Client: The surface this binder covers is mostly helical, rich in aromatic and aliphatic side chains, with some positive charges and flanking loops. It belongs to a DUF2441 domain-containing protein from Negativicutes, and the design is a three-helix minibinder of 71 residues.

Target: MDQVKDEIFYHIGTFKEGQREVIGKKVNPFFKSFDNFGYTGAIGWNQCVELLKEYQLYARERIFEDIRLASFPSLPSRKTCLWLLRADHLMDKVTYWREELSPEKHLYKLSCTGNIHVADDAFLTPRFGFLPTYREDAVKYWSGEWVSKSCIHEEVLFQGEVFVIKDYGSVTDDIFSSHPELR

Starting binder: MSKEFKRKLDYYYDMALDPNSTEEEKKEGEEVMNIIYQTPAIADSPDAKSEEGQKKIDDLLEKLFEFLKRQ

This is the structural model for those sequences.
């Protein structure tokens, strides 16, 4: 478990410049979305497939949290964490992740004090097989094993105190031309 | 309905992972969880555009609903 104090990180999300936040007590927006699991209309074939996709994601998260609680309980939980980006290769990481995020998200500079876990998101991708494969991958994820060839697969999970130093604007804009210091 | 759909899937998830489940129960739960894994993978693949891929998804969903009817 790595401790940080007043350390600079970046985050794609929906903060406000000057905001202070304590991370680790409330369910984050990612996990909160599972509270609204389901579809209230008639379930057609396509909606059923989409519900299975949502359930598959939820089931993965249950397995990962079960393994964390059993073997790595001091690490930040994916249910309550904040995902951070480290400064190295920031432009590549933002370019990669903005394709997966909504256009209203902004890039922020944060000052963080707390603990982090650095993990390879390759272990989140399903492999052939069934639930035991997820258990193996969860152990590797929480142990910090690395198999990816690129740093863009880095996840930094955080719990602790956050201060929002700067809002660089929407991730759909050309942030790095306007802010060459981030390069 | 969606809450019941989730509860029925949770039943098989818990059955697959519960250390007190019999070997038959573990296999049954794992079969349902494999359908949940396989169906989206096929639906997101190029095979989903073919009649053969569509039939495979239909077959998996029919199997899934037969399991869910038991609950």
């Amino acid at each position: 478990m790595d401790q940080v104090k007043d350390e600079i990180f970046y985050h794609i999300g929906t903060f406000k410049e000057g905001q202070r936040e304590v991370i680790g007590k409330k369910v984050n927006p990612f996990f909160k979305s599972f509270d609204n699991f389901g579809y209230t209309g008639a379930i057609g074939w396509n909606q059923c497939v989409e519900l299975l996709k949502e359930y598959q994601l939820y089931a993965r998260e249950r397995i990962f949290e079960d393994i964390r609680l059993a073997s790595f309980p001091s690490l930040p939980s994916r249910k309550t964490c904040l995902w951070l980006l480290r400064a190295d290769h920031l432009m590549d990481k933002v370019t990669y992740w903005r394709e997966e995020l909504s256009p209203e998200k902004h890039l922020y500079k944060l000052s963080c004090t707390g603990n982090i876990h650095v993990a390879d998101d390759a272990f989140l991708t399903p492999r052939f097989g069934f639930l035991p494969t997820y258990r193996e991958d969860a152990v590797k994820y929480w142990s910090g094993e690395w198999v990816s060839k690129s740093c863009i697969h880095e996840e930094v999970l955080f719990q602790g105190e956050v201060f929002v130093i700067k809002d660089y604007g929407s991730v759909t804009d050309d942030i790095f031309s306007s802010h060459p210091e981030l390069r | 309905m969606s809450k019941e759909f989730k509860r029925k899937l949770d039943y098989y998830y818990d059955m697959a992972l519960d250390p007190n489940s019999t070997e038959e129960e573990k296999k049954e739960g794992e079969e349902v969880m494999n359908i949940i894994y396989q169906t989206p993978a096929i639906a997101d693949s190029p095979d989903a555009k073919s009649e053969e891929g569509q039939k495979k998804i239909d077959d998996l969903l029919e199997k899934l609903f037969e399991f869910l009817k038991r609950q």

How do they fit together?

Consultant: Binder helix 1 lies against target Y55 and pairs its own D10 and D14 with target R62. Helix 2 reaches target L52, K53 and Q56 and the loop around F130, while helix 3 covers target W45 and C48. Every structure and change in binding here is computed, not measured. Each candidate makes swaps in the parent, the best binder so far.

Client: What happens with D10->Y + L17->D?

Consultant: It is predicted to bind far worse. In the parent, D10 hydrogen-bonds to target Y55 and forms a salt bridge with target R62, while binder L17 rests against target L131. The candidate cannot be placed reliably, so blaming the lost charge or the lost hydrophobic side chain is only inference.

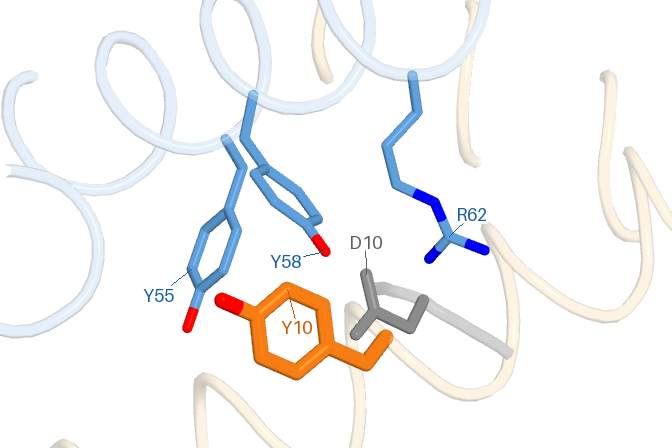
D10->Y near target Y55, Y58 and R62, with the old side chain gray, the new one orange and target residues blue. Dashes in these pictures mark polar contacts in a single prediction; the discussion ignores those that don't recur across predictions.

Client: And D10->L + P40->G + D58->E?

Consultant: That is computed to be strongly unfavorable, with no trustworthy binding position. Leucine cannot make the polar contacts of binder D10. In the parent, P40 touches target L52 and K53, and D58 hydrogen-bonds to target W45, so any of these swaps could contribute.

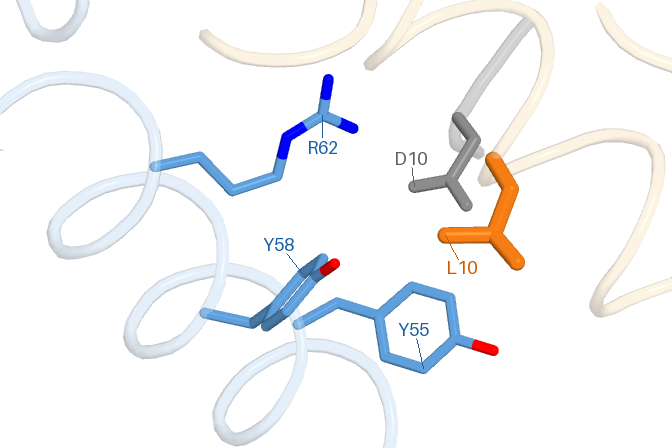
D10->L beside target Y55, Y58 and R62.

Client: How about Y13->L + G53->N + L64->Y?

Consultant: The modelled interface improves, and this becomes the parent. Binder L13 keeps the tyrosine's contacts with target A59 and R62, trading I63 for Y55. Binder Y64 reaches target C48 as well as L52, while position 53 has no lasting contact before or after. A better fit at 13 or 64 is plausible, but neither is isolated.

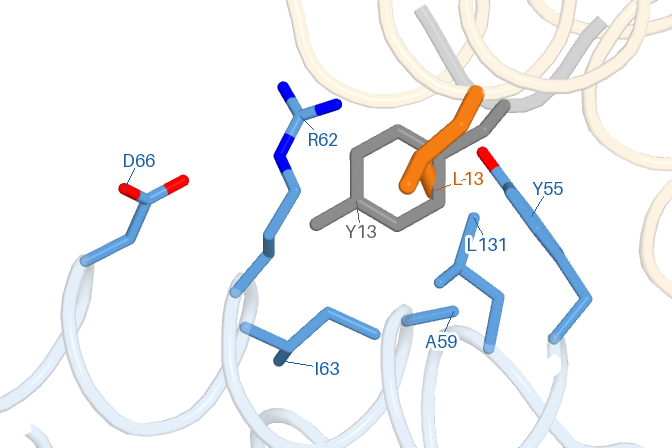
Y13->L among target Y55, A59, R62 and I63.

Client: What does M33->I + Y37->V + L61->I do?

Consultant: It is predicted to impair binding. Binder position 33 leaves target Y55 and only grazes L131. The parent's Y37 now lies against target P126 and F130, whereas valine meets Q56, G129 and Y134. Binder I61 adds target C48 to W45, but L9 and D10 of the binder lose backbone hydrogen bonds to target Y55, which may matter more.

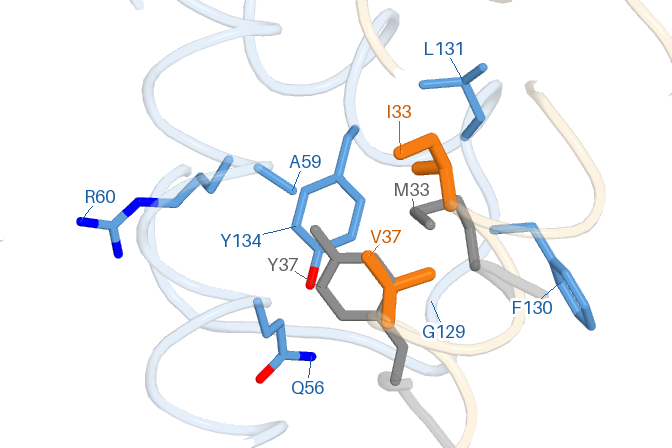
Y37->V and M33->I with target Q56, G129, F130, L131 and Y134.

Client: What about Y37->F + L61->A?

Consultant: This candidate comes out behind in the prediction. Lacking the hydroxyl, the binder's ring moves from target P126 and F130 to Y55, Q56 and A59. Binder A61 still touches target W45, though alanine offers less surface, and binder D10 loses its salt bridge. Either swap could be responsible.

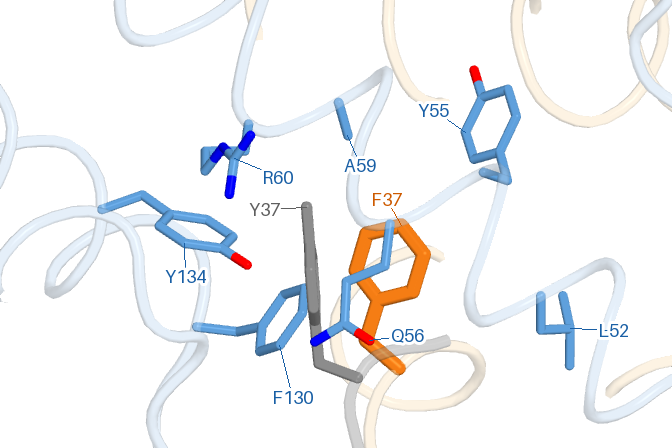
Y37->F near target Y55, Q56, A59 and F130.

Client: And K6->L + D14->E + Y37->E?

Consultant: The modelled interface deteriorates. Binder L6 stays against target F37 and Y58 but lacks the lysine's hydrogen bond to Y58. Binder E14 keeps the bridge to target R62, and binder E37 hydrogen-bonds to the backbone of target G129. The cost may therefore lie in losing the lysine's amine or the tyrosine's ring.

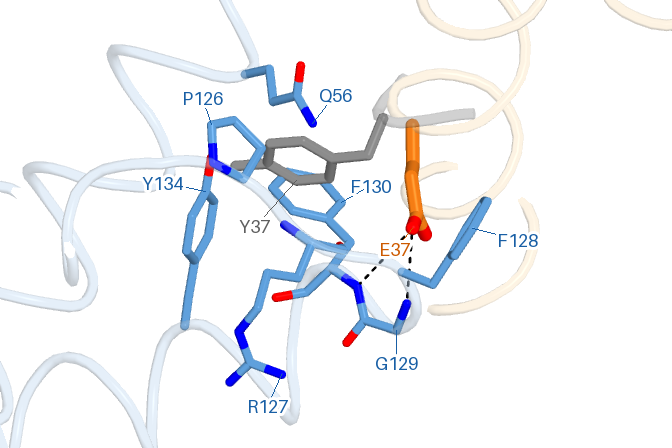
Y37->E beside target P126, F128, G129 and F130.

Client: How does E30->A + D58->S fare?

Consultant: It is computed to be favorable, and both swaps carry forward. Binder position 30 retreats to a faint contact with target L131, and position 58 exchanges a hydrogen bond to target W45 for simple packing. Those changes do not explain the gain. Elsewhere, binder M1 acquires backbone hydrogen bonds with target F34 and D35, which may help.

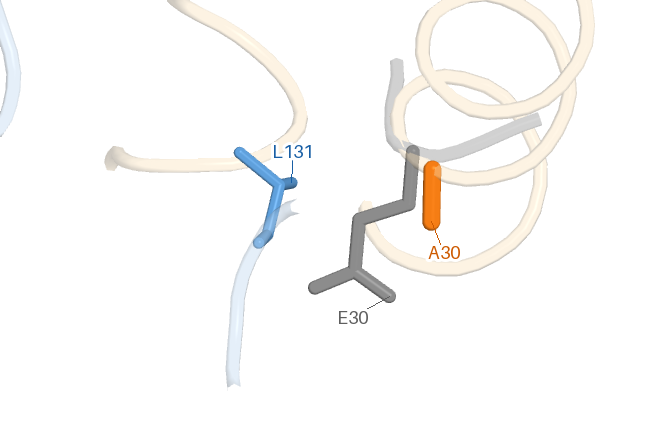
E30->A next to target L131.

Client: What comes of L9->K + Q38->M + T39->N?

Consultant: Predicted binding is much worse, and the candidate's placement is uncertain. In the parent, L9 sits against target Y55, Q38 skims target F128, and T39 meets target L52. Putting a charge where leucine covers an aromatic ring is a plausible cause, though not an isolated one.

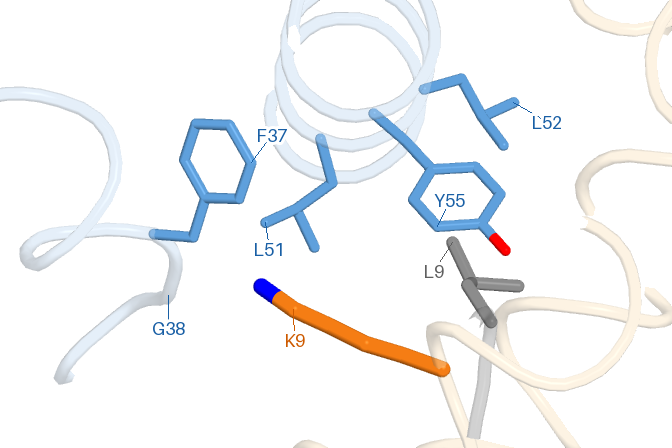
L9->K near target F37, L51, L52 and Y55.

Client: And K3->E + E23->K + P40->N?

Consultant: This comes out ahead in the prediction and becomes the parent. Where proline only leans on target L52 and K53, the binder's N40 hydrogen-bonds to the L52 backbone and to target Q56, still touching K53. An amide can both donate and accept, which may suit this spot. Binder Y37 also gains a hydrogen bond to the backbone of target F128. Binder K23 makes no stable contact, and binder E3 sits near the like charge of target D35, so not every swap necessarily helps.

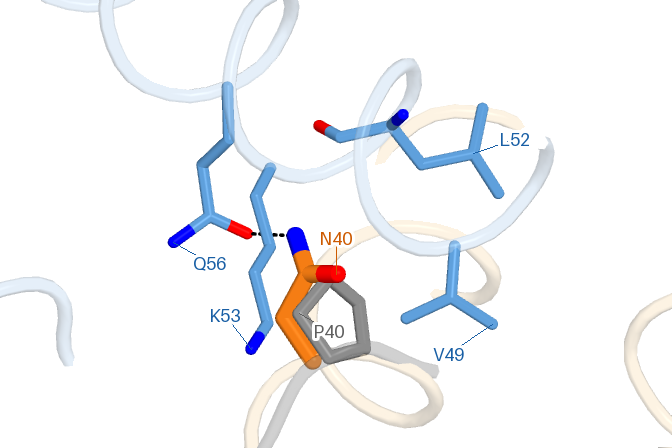
P40->N with target V49, L52, K53 and Q56.

Client: What is the result of L13->I + A16->N + Y37->F?

Consultant: The modelled interface deteriorates sharply. Binder I13 adds target Y58 to A59 and R62, and binder N16 meets target L131 more fully than alanine does. However, the binder's F37 cannot make the tyrosine's hydrogen bond to target F128 and shifts toward target Q56, L131 and Y134. Losing that hold on the loop may outweigh the additions.

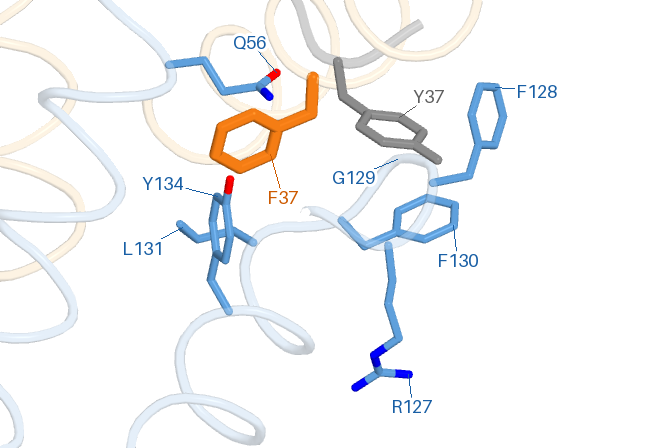
Y37->F among target Q56, F128, F130, L131 and Y134.

Client: How about L13->A + Y37->H + F65->W?

Consultant: It falls far behind in the prediction. Binder A13 loses the leucine's packing against target A59 and R62, leaving only glancing contacts. Binder H37 stays on the target loop without the hydrogen bond to F128, and binder W65 loses target C48. All three positions give something up.

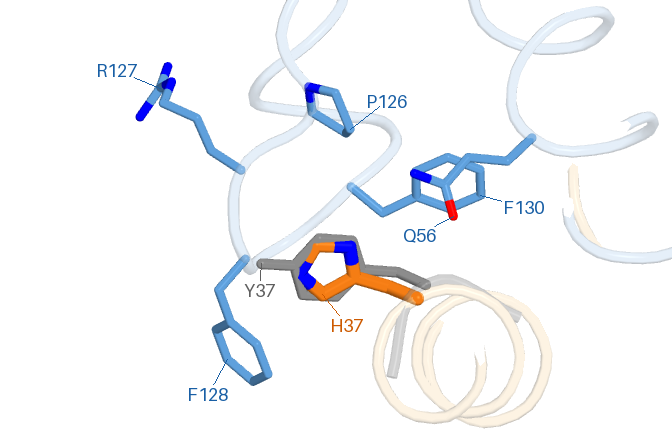
Y37->H beside target P126, R127, F128 and F130.

Client: And L9->F + D44->N + L61->I?

Consultant: Together they are predicted to impair binding severely. Binder F9 touches target Y55 and Y58 but loses the backbone hydrogen bond to Y55. Neutralizing binder D44 reduces its salt bridge with target K53 to a marginal contact. Binder I61 again adds target C48, apparently too little to compensate.

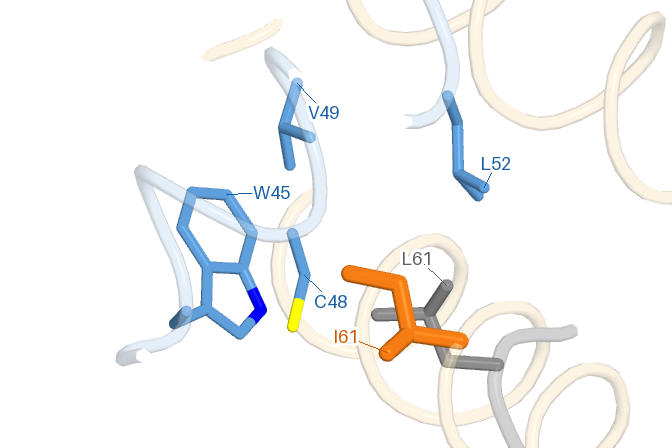
L61->I with target W45, C48, V49 and L52.

Client: What does M1->Y + L9->I + D10->S give?

Consultant: The change is computed to be highly unfavorable. The parent's M1 makes backbone hydrogen bonds with target F34 and F37 and nestles against target E54, Y55 and Y58, whereas tyrosine lies at target T40 and G41. Binder positions 9 and 10 lose their hydrogen bonds to target Y55, and serine cannot form the salt bridge with target R62. The anchoring of helix 1 seems to suffer broadly.

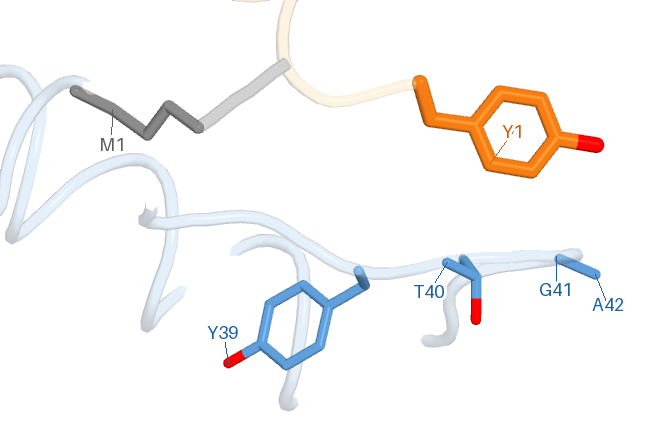
M1->Y near target Y39, T40, G41 and A42, with the old binder laid onto the new pose.

Client: What about K6->L + F65->I?

Consultant: It is predicted to bind much worse. The parent's K6 now pairs with target D35 and touches Y58, while leucine meets target F37 and Y55 with no charge to offer. Binder I65 loses target C48, and binder M1 loses target F34 and E54. The damage cannot be assigned to one swap.

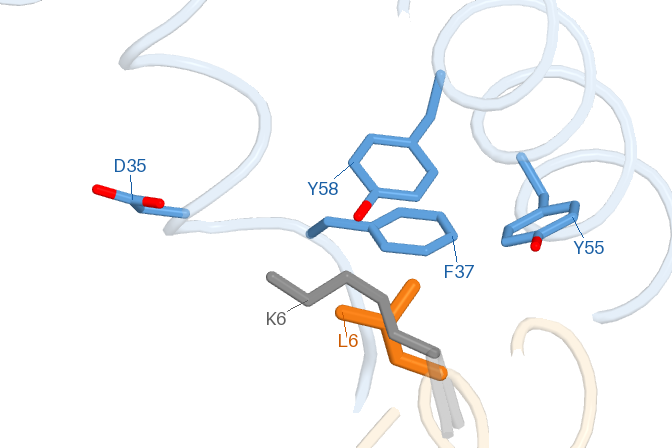
K6->L among target D35, F37, Y55 and Y58.

Client: And Y37->K + A43->Y + Y64->V?

Consultant: In the prediction, it comes out a long way behind. Binder K37 touches only target G129, giving up the tyrosine's broad loop contact and hydrogen bond. Binder Y43 meets target V49 and K53 more closely than alanine, and binder V64 keeps target L52. The loop loss is a likely contributor, as are the backbone hydrogen bonds lost by binder M1.

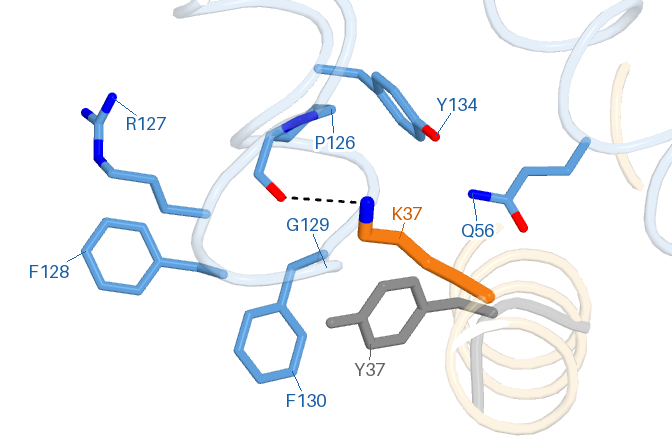
Y37->K beside target P126, R127, F128, G129 and F130.

Client: How does D10->F + D14->N turn out?

Consultant: The modelled interface deteriorates greatly. Both of the binder's aspartates form salt bridges with target R62 in the parent. Binder N14 keeps only a hydrogen bond there, while binder F10 lies among target F37, Y55 and Y58 without hydrogen-bonding to Y55. Aromatic packing appears a poor substitute for these polar contacts.

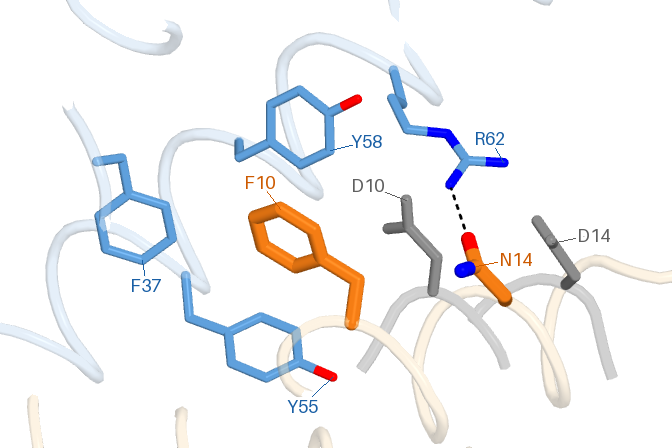
D10->F and D14->N with target F37, Y55, Y58 and R62.

Client: What happens with M1->S + L13->E + L61->I?

Consultant: That is computed to be very unfavorable, and no dependable arrangement emerges. Serine removes the methionine side chain that lies against target F34, Y55 and Y58. Glutamate puts a charge where leucine meets target A59 and R62, and isoleucine reshapes the residue facing target W45. Lost hydrophobic contact is a reasonable guess.

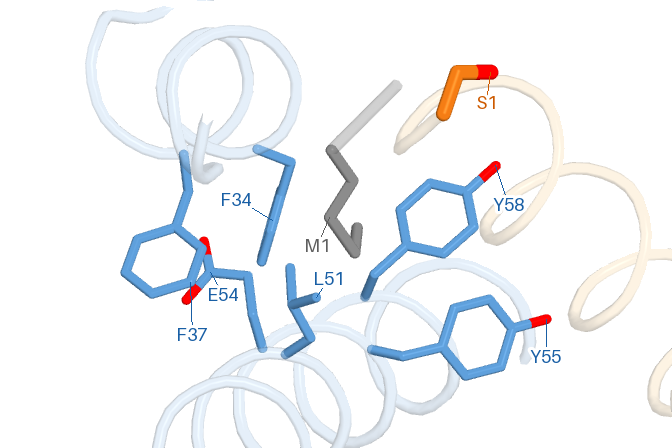
M1->S near target F34, F37, E54, Y55 and Y58, with the variant laid onto the parent's pose.

Client: Which design is best overall?

Consultant: The one combining Y13->L + G53->N + L64->Y, E30->A + D58->S, and K3->E + E23->K + P40->N. It is predicted to bind far better than the start, with a confidently modelled interface.

Final binder: MSEEFKRKLDYYLDMALDPNSTKEEKKEGAEVMNIIYQTNAIADSPDAKSEENQKKISDLLEKYFEFLKRQ

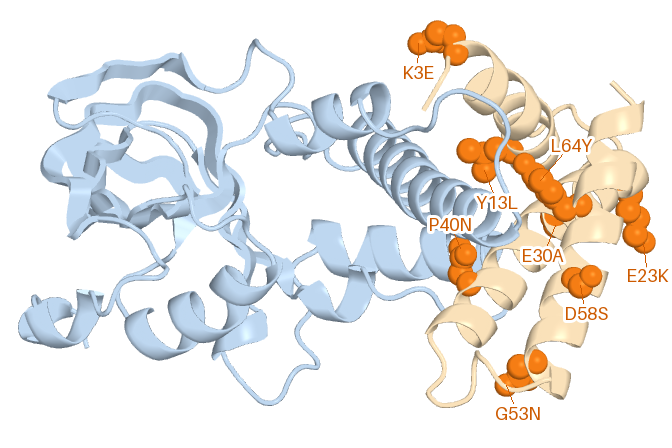
The final complex, with the target pale blue, the binder pale orange and side chains that differ from the start as orange spheres.

Client: So what does this target want from a binder?

Consultant: Since the swaps come in groups, each preference is an inference. Along the binder's first helix, the predictions favor acidic residues at 10 and 14 facing target R62, with aspartate at 10 also hydrogen-bonding to target Y55. They favor leucines at 9 and 13 against target Y55 and A59, lysine at 6 near target D35, and methionine at the N-terminus among the target's aromatic rings.

On helix 2, they favor methionine at 33, tyrosine at 37 for packing and hydrogen bonding at the target's F128 loop, asparagine at 40 near target Q56, and aspartate at 44 opposite target K53. On helix 3, binder L61, Y64 and F65 supply hydrophobic surface for target W45, L52 and C48.

The predictions argue against neutralizing the salt bridges, putting charges at binder positions 9 or 13, or replacing binder Y37, L61 or F65, even with similar side chains. Extra contacts alone are a poor guide, since many candidates gain some while losing established ones and are predicted to bind worse.